# Fitting a minibinder to the phosphohistidine phosphatase SixA

Our target is the phosphohistidine phosphatase SixA from Succinatimonas, possibly just one domain of it, and our binder is a miniprotein of 80 residues.

Target sequence: MIIIIMRHGQAAFCGADRELTADGVDEVKKTARNLCAHYSIKAILSSPKTRAVQTANAVKEALVRNNSAKIEILGDLTPSGEPDLCFDYINAKFAEKSNDAIVLISHIPLVQKMVEYACPKAEIPLFVTGSAFILEETDGRFTAKAFFTPSSEIFLD

Starting binder sequence: SLSKKEEEEKERGKKYFQKYFKEWLEEFGKLYKDDSENILQDRAMIYADKRANELKKSKNSDKKLLDELEQVKKFMEDLV

Backbone model:
Amino acid sequence: MIIIIMRHGQAAFCGADRELTADGVDEVKKTARNLCAHYSIKAILSSPKTRAVQTANAVKEALVRNNSAKIEILGDLTPSGEPDLCFDYINAKFAEKSNDAIVLISHIPLVQKMVEYACPKAEIPLFVTGSAFILEETDGRFTAKAFFTPSSEIFLD
Amino acid sequence: SLSKKEEEEKERGKKYFQKYFKEWLEEFGKLYKDDSENILQDRAMIYADKRANELKKSKNSDKKLLDELEQVKKFMEDLV
């Protein structure tokens, strides 16, 4: 199973629940197109923060026409979330394993912590806004596959 | 919207963030001198979280520092 850990796009500085800037929307659209070109996405899980939901919407808009993946809000994906709870939820919900991908839309520091939890020996780049780290899960083991930014695609194996 | 108690906690967290972030920026600026201020803020949040988790695991941890770092993290939650 492919697990894609994505940080939301650039957000405005004002407001209690900050929204993506126009540049932030453009960032996440670029990353979303590249993700959909390489991976078959079957589910999108998002932090409840507006900037994350807007990023999830950009991923959904980039899906191929026959893809019916839905966005689900997961409170464990907020900045204060815990990686073990996030992966426990995924394992319970997606017990039937496939080669399809699940996209998680979250924030610093949790995006860093989730990659570290799954792959403690991996060198983890700083998640810039709109970036995504791609993991493959096989029999409870994770492999670091790629790191995408709005401007680059870096394959790690 | 935030309650009055939540607003007061965020103001304390902002004070501690300004105290610790100034110190961390001096060190980060030496190590990451080409990084923008927004990137250095992201590094500060990662560092604050990592440090707080280390203190939670220590039996004889500095509980005052842990409390202050948790308030920094709470303040920064809306920035990340």

The binder meets the site in two places. On its second helix, I39 and R43 lie against target L126, M45 against target I108 and P109, and I46 against target I108 and Q112. Binder D42 and D49 form salt bridges with target R7 and K113, respectively.

Then comes the binder's tail, residues 77 to 80, where the third helix ends. It makes backbone hydrogen bonds to target R51, R18 and H8, and its last residue, V80, nestles against target P79 and I108.

Every structure and outcome we will see is a computed prediction, untested by experiment. Each variant is built on the running best and compared with it.

## 1. D49L

With D49L, the binder's predicted hold on the target loosens sharply. The aspartate, on the second helix, rests against target P109 and pairs with target K113. Leucine has a similar shape but no charge, so it cannot form that salt bridge. No reliable placement of the binder emerges, and we keep the starting design.

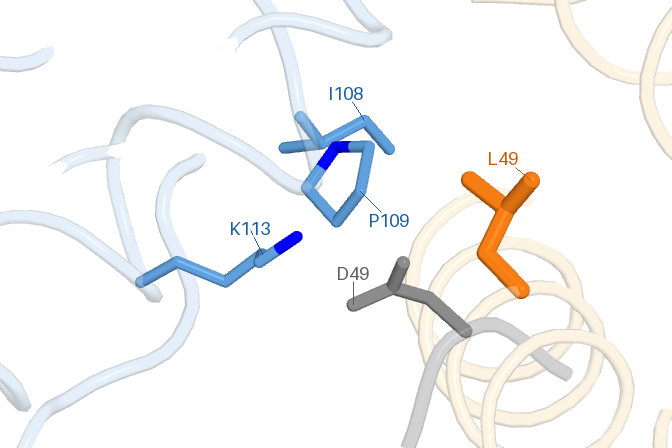
D49L beside target I108, P109 and K113, with the old side chain gray, the new one orange and target residues blue. These views use one predicted model apiece and draw its polar contacts as dashes; the text goes by what most predictions agree on, which may be fewer bonds.

## 2. M45A, E77D and L79I

This variant is expected to lose a great deal of affinity. Alanine removes most of the side chain that covers target I108 and P109. In the tail, aspartate shortens the residue lying on target P79, and isoleucine puts a branch beside the backbone that bonds to target R18. The complex is too uncertain to tell us which replacement matters.

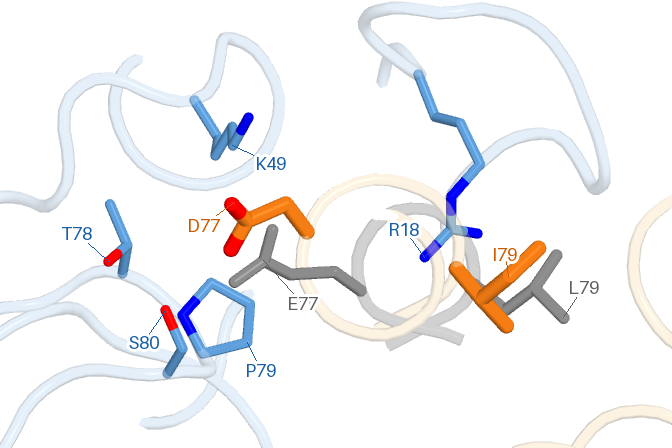
E77D and L79I near target R18, K49, P79 and S80.

## 3. D49T

Carrying D49T, the binder is predicted to bind the target less readily. Threonine still touches target P109 and K113, but the salt bridge is gone, and binder I39 slips off target L126. A neutral hydroxyl seems a poor substitute for a carboxylate opposite this lysine.

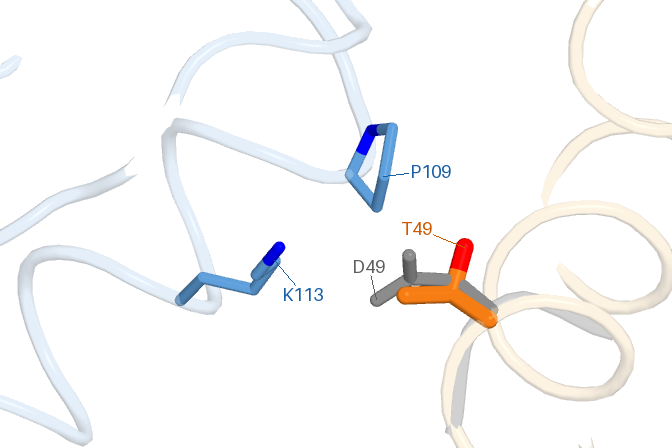
D49T with target P109 and K113.

## 4. R43I, M45F and E77L

With these replacements, the modelled hold becomes much weaker. They put isoleucine where arginine meets target L126, a rigid ring where methionine fits against target I108 and P109, and leucine where glutamate lies near the basic target R51. The surface is greasier, yet no convincing arrangement is found, and we cannot separate the effects.

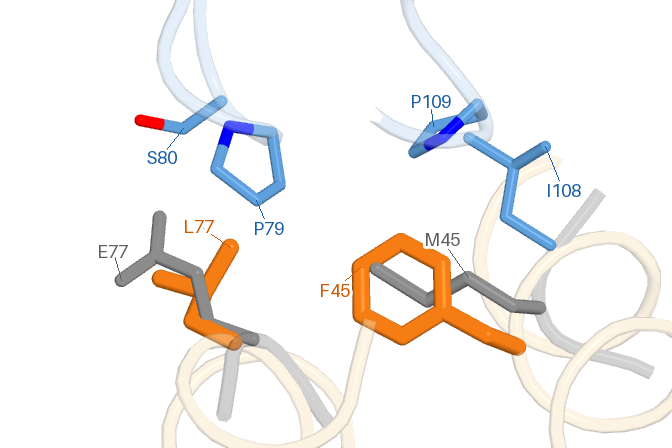
E77L and M45F with target P79, S80, I108 and P109.

## 5. L79P

The L79P variant loses predicted affinity. The leucine's backbone bonds to target R18, whereas the proline only grazes target F13 and R18. Its neighbours suffer too: binder D78 loses its bond to target R18, and binder V80 loses target H8 and P79. Proline restricts the backbone and has no amide hydrogen, so it probably distorts the whole tail.

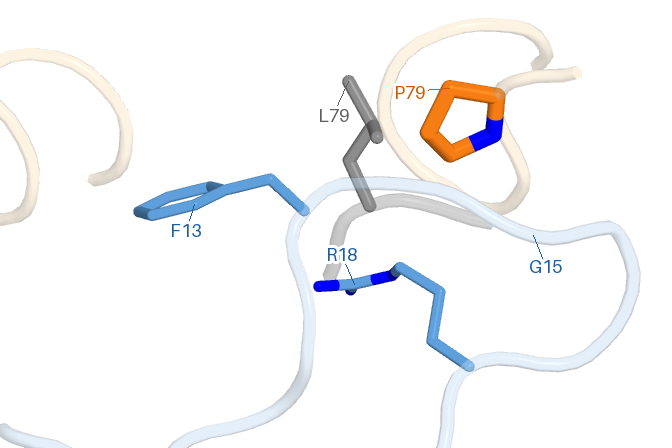
L79P near target F13, G15 and R18, with the old binder laid onto the new pose.

## 6. D49Y

Given D49Y, the binder is expected to bind less readily. Tyrosine keeps the contact with target P109 but gives up target K113 altogether, and binder M45 comes away from target P109. A salt bridge appears between binder K50 and target E116, apparently without making up for the losses.

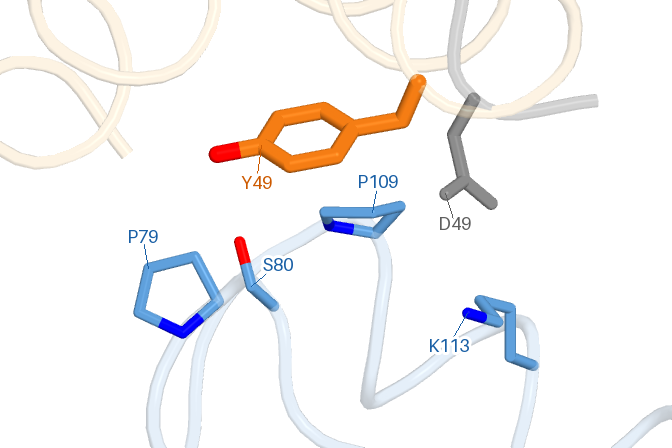
D49Y among target P79, S80, P109 and K113.

## 7. I46F, E77Q and D78R

With this set, the computed hold loosens greatly. Phenylalanine adds bulk where isoleucine meets target I108 and Q112. The other replacements neutralize one tail acid and make the next one positive, close to target R51 and R18. Crowding and repulsion are both plausible, but we have no trustworthy structure with which to decide.

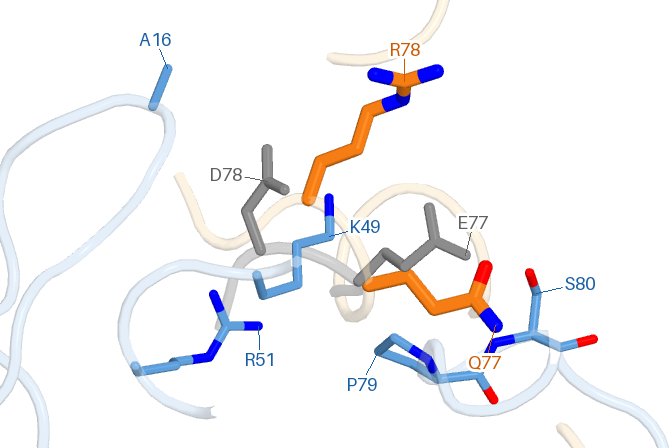
E77Q and D78R near target A16, K49, R51, P79 and S80, with the variant laid onto the earlier design's pose.

## 8. N38V, R43L and V80T

This variant is predicted to lose affinity. On the second helix, position 38 gives up a faint contact with target F13, the new L43 hardly reaches target L126, and I39 leaves it. In the tail, threonine adds a backbone bond to target R7 but no longer sits against target P79 and I108, while binder L79 loses its bond to target R18. Packing thins in both regions, so no single replacement can take the blame.

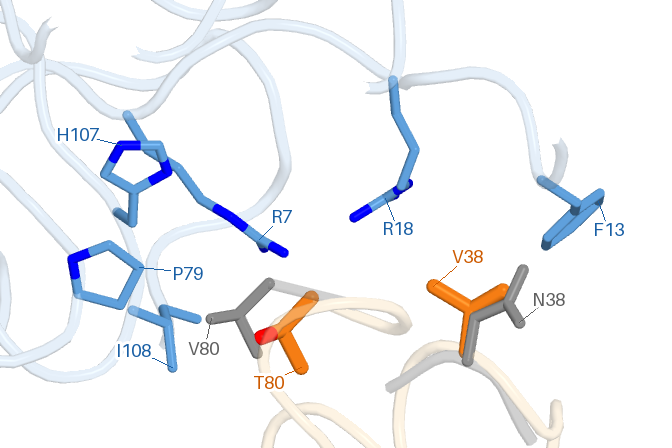
V80T and N38V with target R7, F13, R18, P79, H107 and I108.

## 9. I46Y

Bearing I46Y, the binder binds far less readily in the prediction. Isoleucine fits against target I108 and Q112, in the middle of the helix's contact face. With tyrosine, the binder finds no dependable position. We can infer that there is too little room here for an aromatic ring.

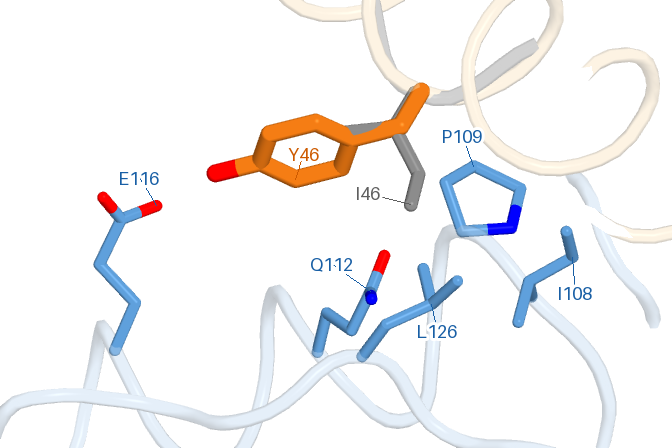
I46Y surrounded by target I108, P109, Q112, E116 and L126.

## 10. D49E

With D49E, the predicted hold loosens. Glutamate preserves both the salt bridge to target K113 and the packing on target P109, so the contacts do not explain the result. Perhaps the longer, more flexible side chain costs more to fix in place. Charge alone appears insufficient, and the starting design remains the running best.

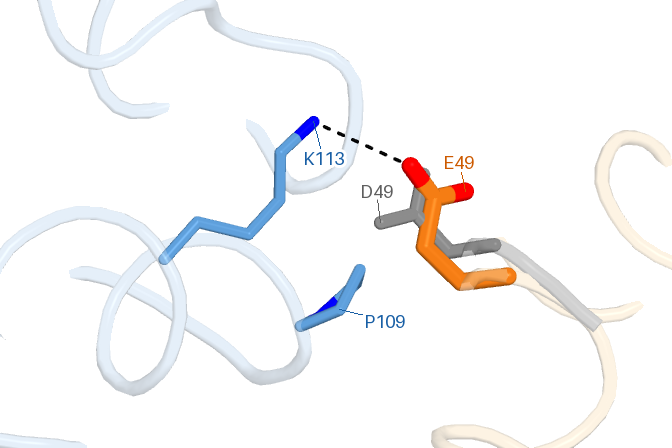
D49E facing target P109 and K113.

## 11. L31K

The L31K variant is expected to gain affinity, and it becomes the running best. Position 31 is on the first helix, and neither leucine nor lysine has a lasting contact with the target. Binder M45 even lets go of target I108 and P109. The contacts offer no explanation, though an indirect effect on the binder's fold is possible.

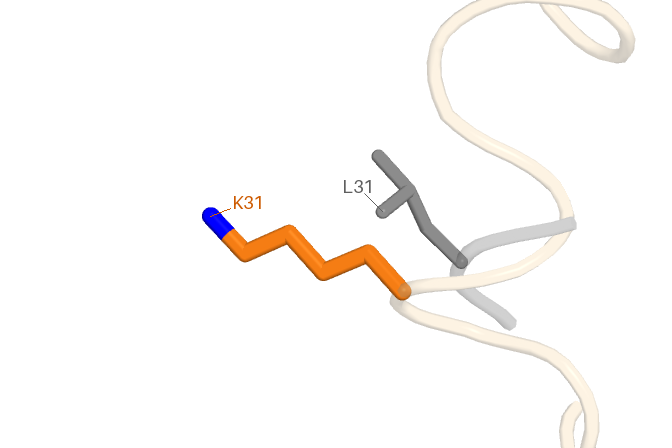
L31K, with no target residue close enough to be drawn.

## 12. D49A, E77L and L79E

With these added to L31K, the binder is predicted to bind much less readily. Alanine removes the charge paired with target K113, leucine replaces the glutamate on target P79, and a new glutamate takes a position that now just brushes target R18. No credible complex forms in the model. Losing D49 fits the earlier results, although the tail replacements may contribute as well.

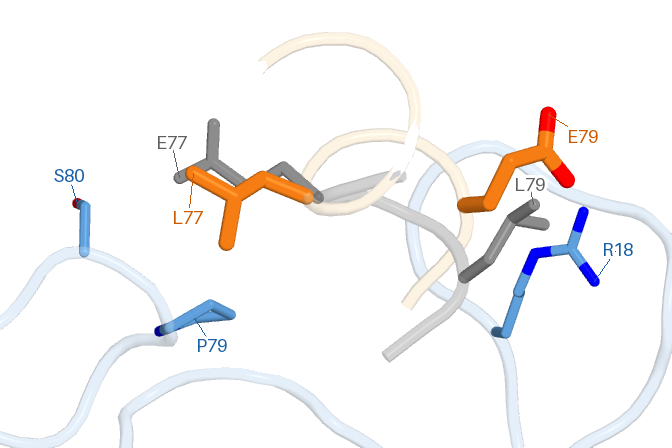
E77L and L79E near target R18, P79 and S80, with the variant laid onto the earlier design's pose.

## 13. I46L

With I46L, the modelled hold slackens. In the running best, isoleucine touches target I108, P109 and Q112, and leucine touches the same residues, so its partners do not account for the difference. The two side chains are isomers, which suggests that the position of the branch matters to the fit.

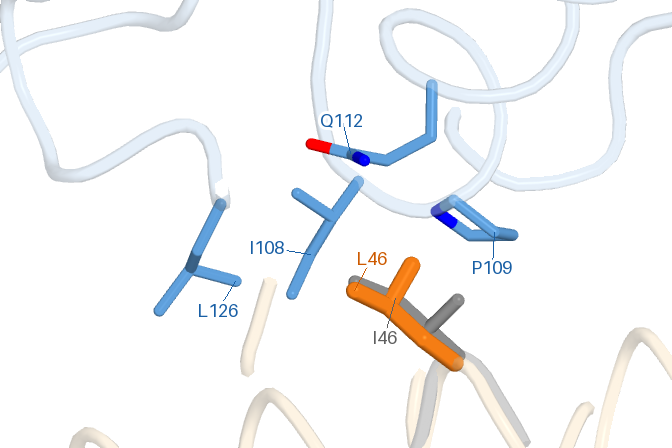
I46L against target I108, P109, Q112 and L126.

## 14. N38Q, I39Q and K50R

This variant gains predicted affinity, and all three replacements go into the running best. All lie on the second helix. Position 38 stays clear of the target, Q39 rests on target L126 as isoleucine did, and R50 retains the salt bridge that K50 makes with target E116 in the L31K design. Binder V80 loses its backbone bond to target H8. Arginine's broad guanidinium group may suit the glutamate better, but the contacts show no clear cause and no replacement is tested alone.

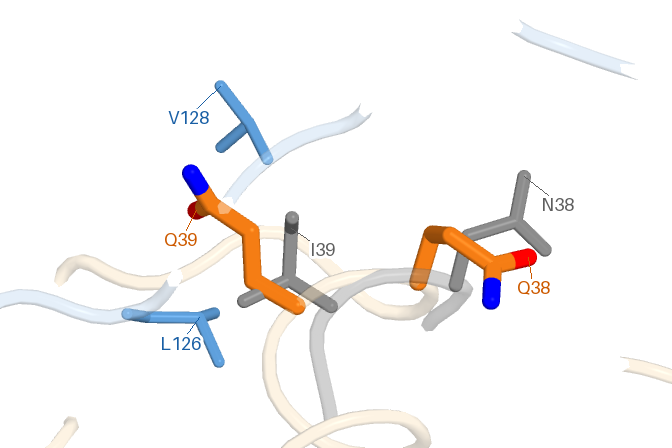
I39Q and N38Q near target L126 and V128.

## 15. V80H

Carrying V80H, the binder is expected to bind less readily. Valine packs against target P79 and I108 while its backbone bonds to target R51 and H107. Histidine keeps those bonds and adds others to target R7 and H8, but forfeits the packing. Binder M45 also takes over from I46 at target P109. As with threonine, extra polar contacts seem not to repay the loss of a snug nonpolar fit.

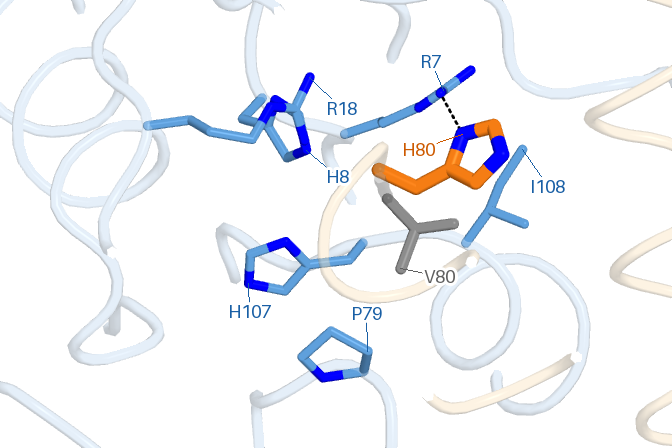
V80H among target R7, H8, R18, P79, H107 and I108.

## 16. I46L

With I46L, now on the updated running best, the predicted hold loosens. Leucine keeps target P109 and Q112 but loses target I108. Elsewhere, binder M45 reaches target P109, binder E77 gains a backbone bond to target R51, and binder V80 trades target R51 for H8. A similar result on two backgrounds strengthens the case for isoleucine's particular shape.

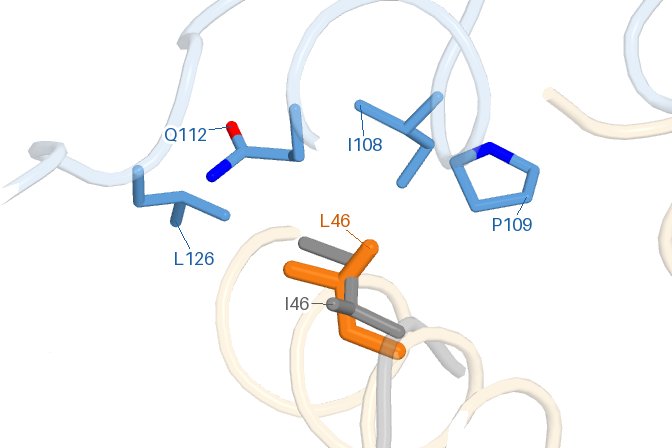
I46L with target I108, P109, Q112 and L126.

## 17. L79F

The L79F variant is predicted to gain affinity and becomes the running best. Leucine only skims target R18, whereas with phenylalanine the backbone bonds to it. Binder E77 also gains a salt bridge with target K49 and hydrogen bonds involving the backbone at target R51 and S80. The ring shows no packing contact of its own, so it may help by settling the tail into a better position.

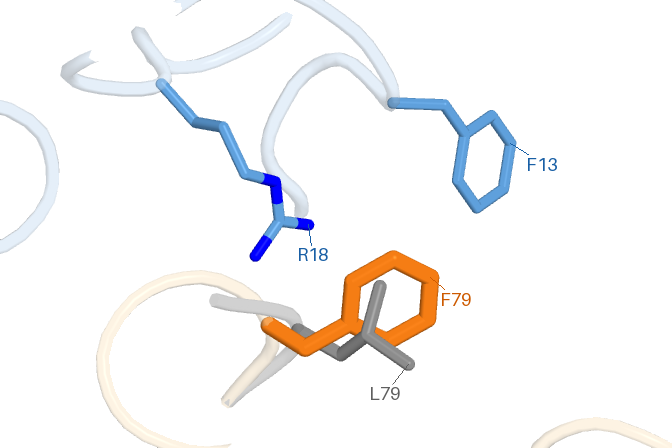
L79F beside target F13 and R18.

## 18. N53K, D78G and F79L

With these replacements, the binder is expected to bind about as before, so the running best stays. On the second helix, position 53 loses its faint touch on target K113. Glycine keeps the backbone bond from position 78 to target R18, but leucine at 79 loses its own, and binder E77 parts from target K49 and R51.

Meanwhile, binder I46 leaves target P109, binder M45 regains target I108 and P109, and binder D49 packs against target K113. Gains along the helix may offset losses in the tail, though we cannot assign them to individual replacements.

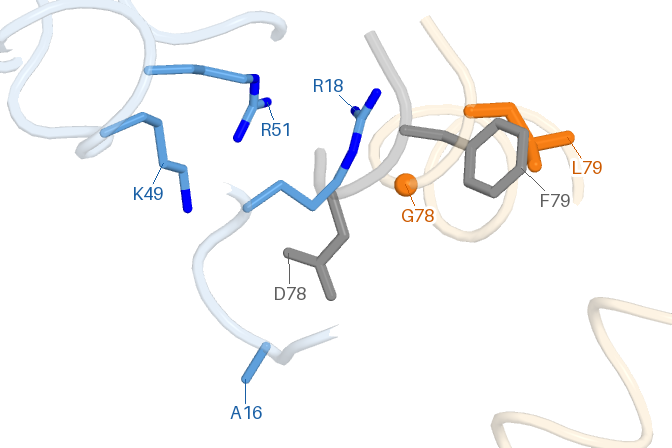
D78G and F79L near target A16, R18, K49 and R51.

## The overall best design

The best design comes from variant 17 and carries L31K, N38Q, I39Q, K50R and L79F. It is predicted to bind far better than the starting design, and its interface is modelled with confidence.

Final binder sequence: SLSKKEEEEKERGKKYFQKYFKEWLEEFGKKYKDDSEQQLQDRAMIYADRRANELKKSKNSDKKLLDELEQVKKFMEDFV

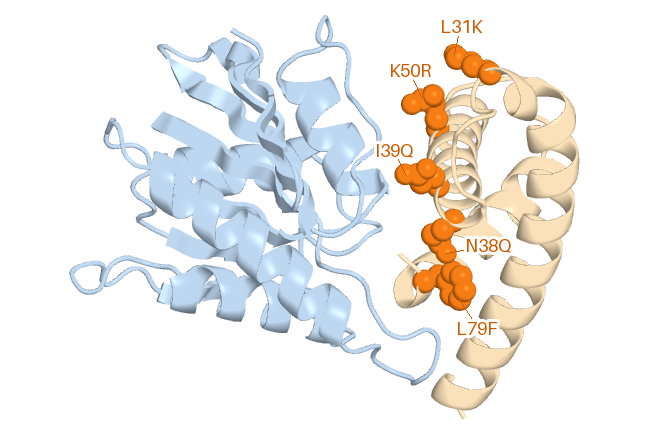
The whole final complex, with the target pale blue, the binder pale orange and side chains that differ from the start as orange spheres.

## What this target wants from a binder

Along the second helix, the predictions favor a close fit supported by complementary charges. Binder position 46 wants isoleucine at the target's I108, P109 and Q112 patch, where neither leucine nor tyrosine serves as well. Position 49 wants aspartate opposite target K113, even in preference to glutamate. The best design also pairs binder D42 with target R7 and binder R50 with target E116, and covers target L126 with binder Q39, D42 and R43, although none of these is varied alone.

In the tail, the predictions favor a backbone that can hydrogen-bond to target R18, R51, H8 and H107. Phenylalanine suits binder position 79, and a small nonpolar valine suits position 80, against target P79 and I108. Binder E77, which reaches target K49 and S80, looks worth keeping, though it is only ever replaced alongside other residues. Away from the interface, lysine is favored over leucine at position 31, for reasons that remain unclear.

The predictions argue against an aromatic ring at binder position 46, a neutral or longer side chain at 49, proline at 79, and trading the packing at 80 for extra hydrogen bonds.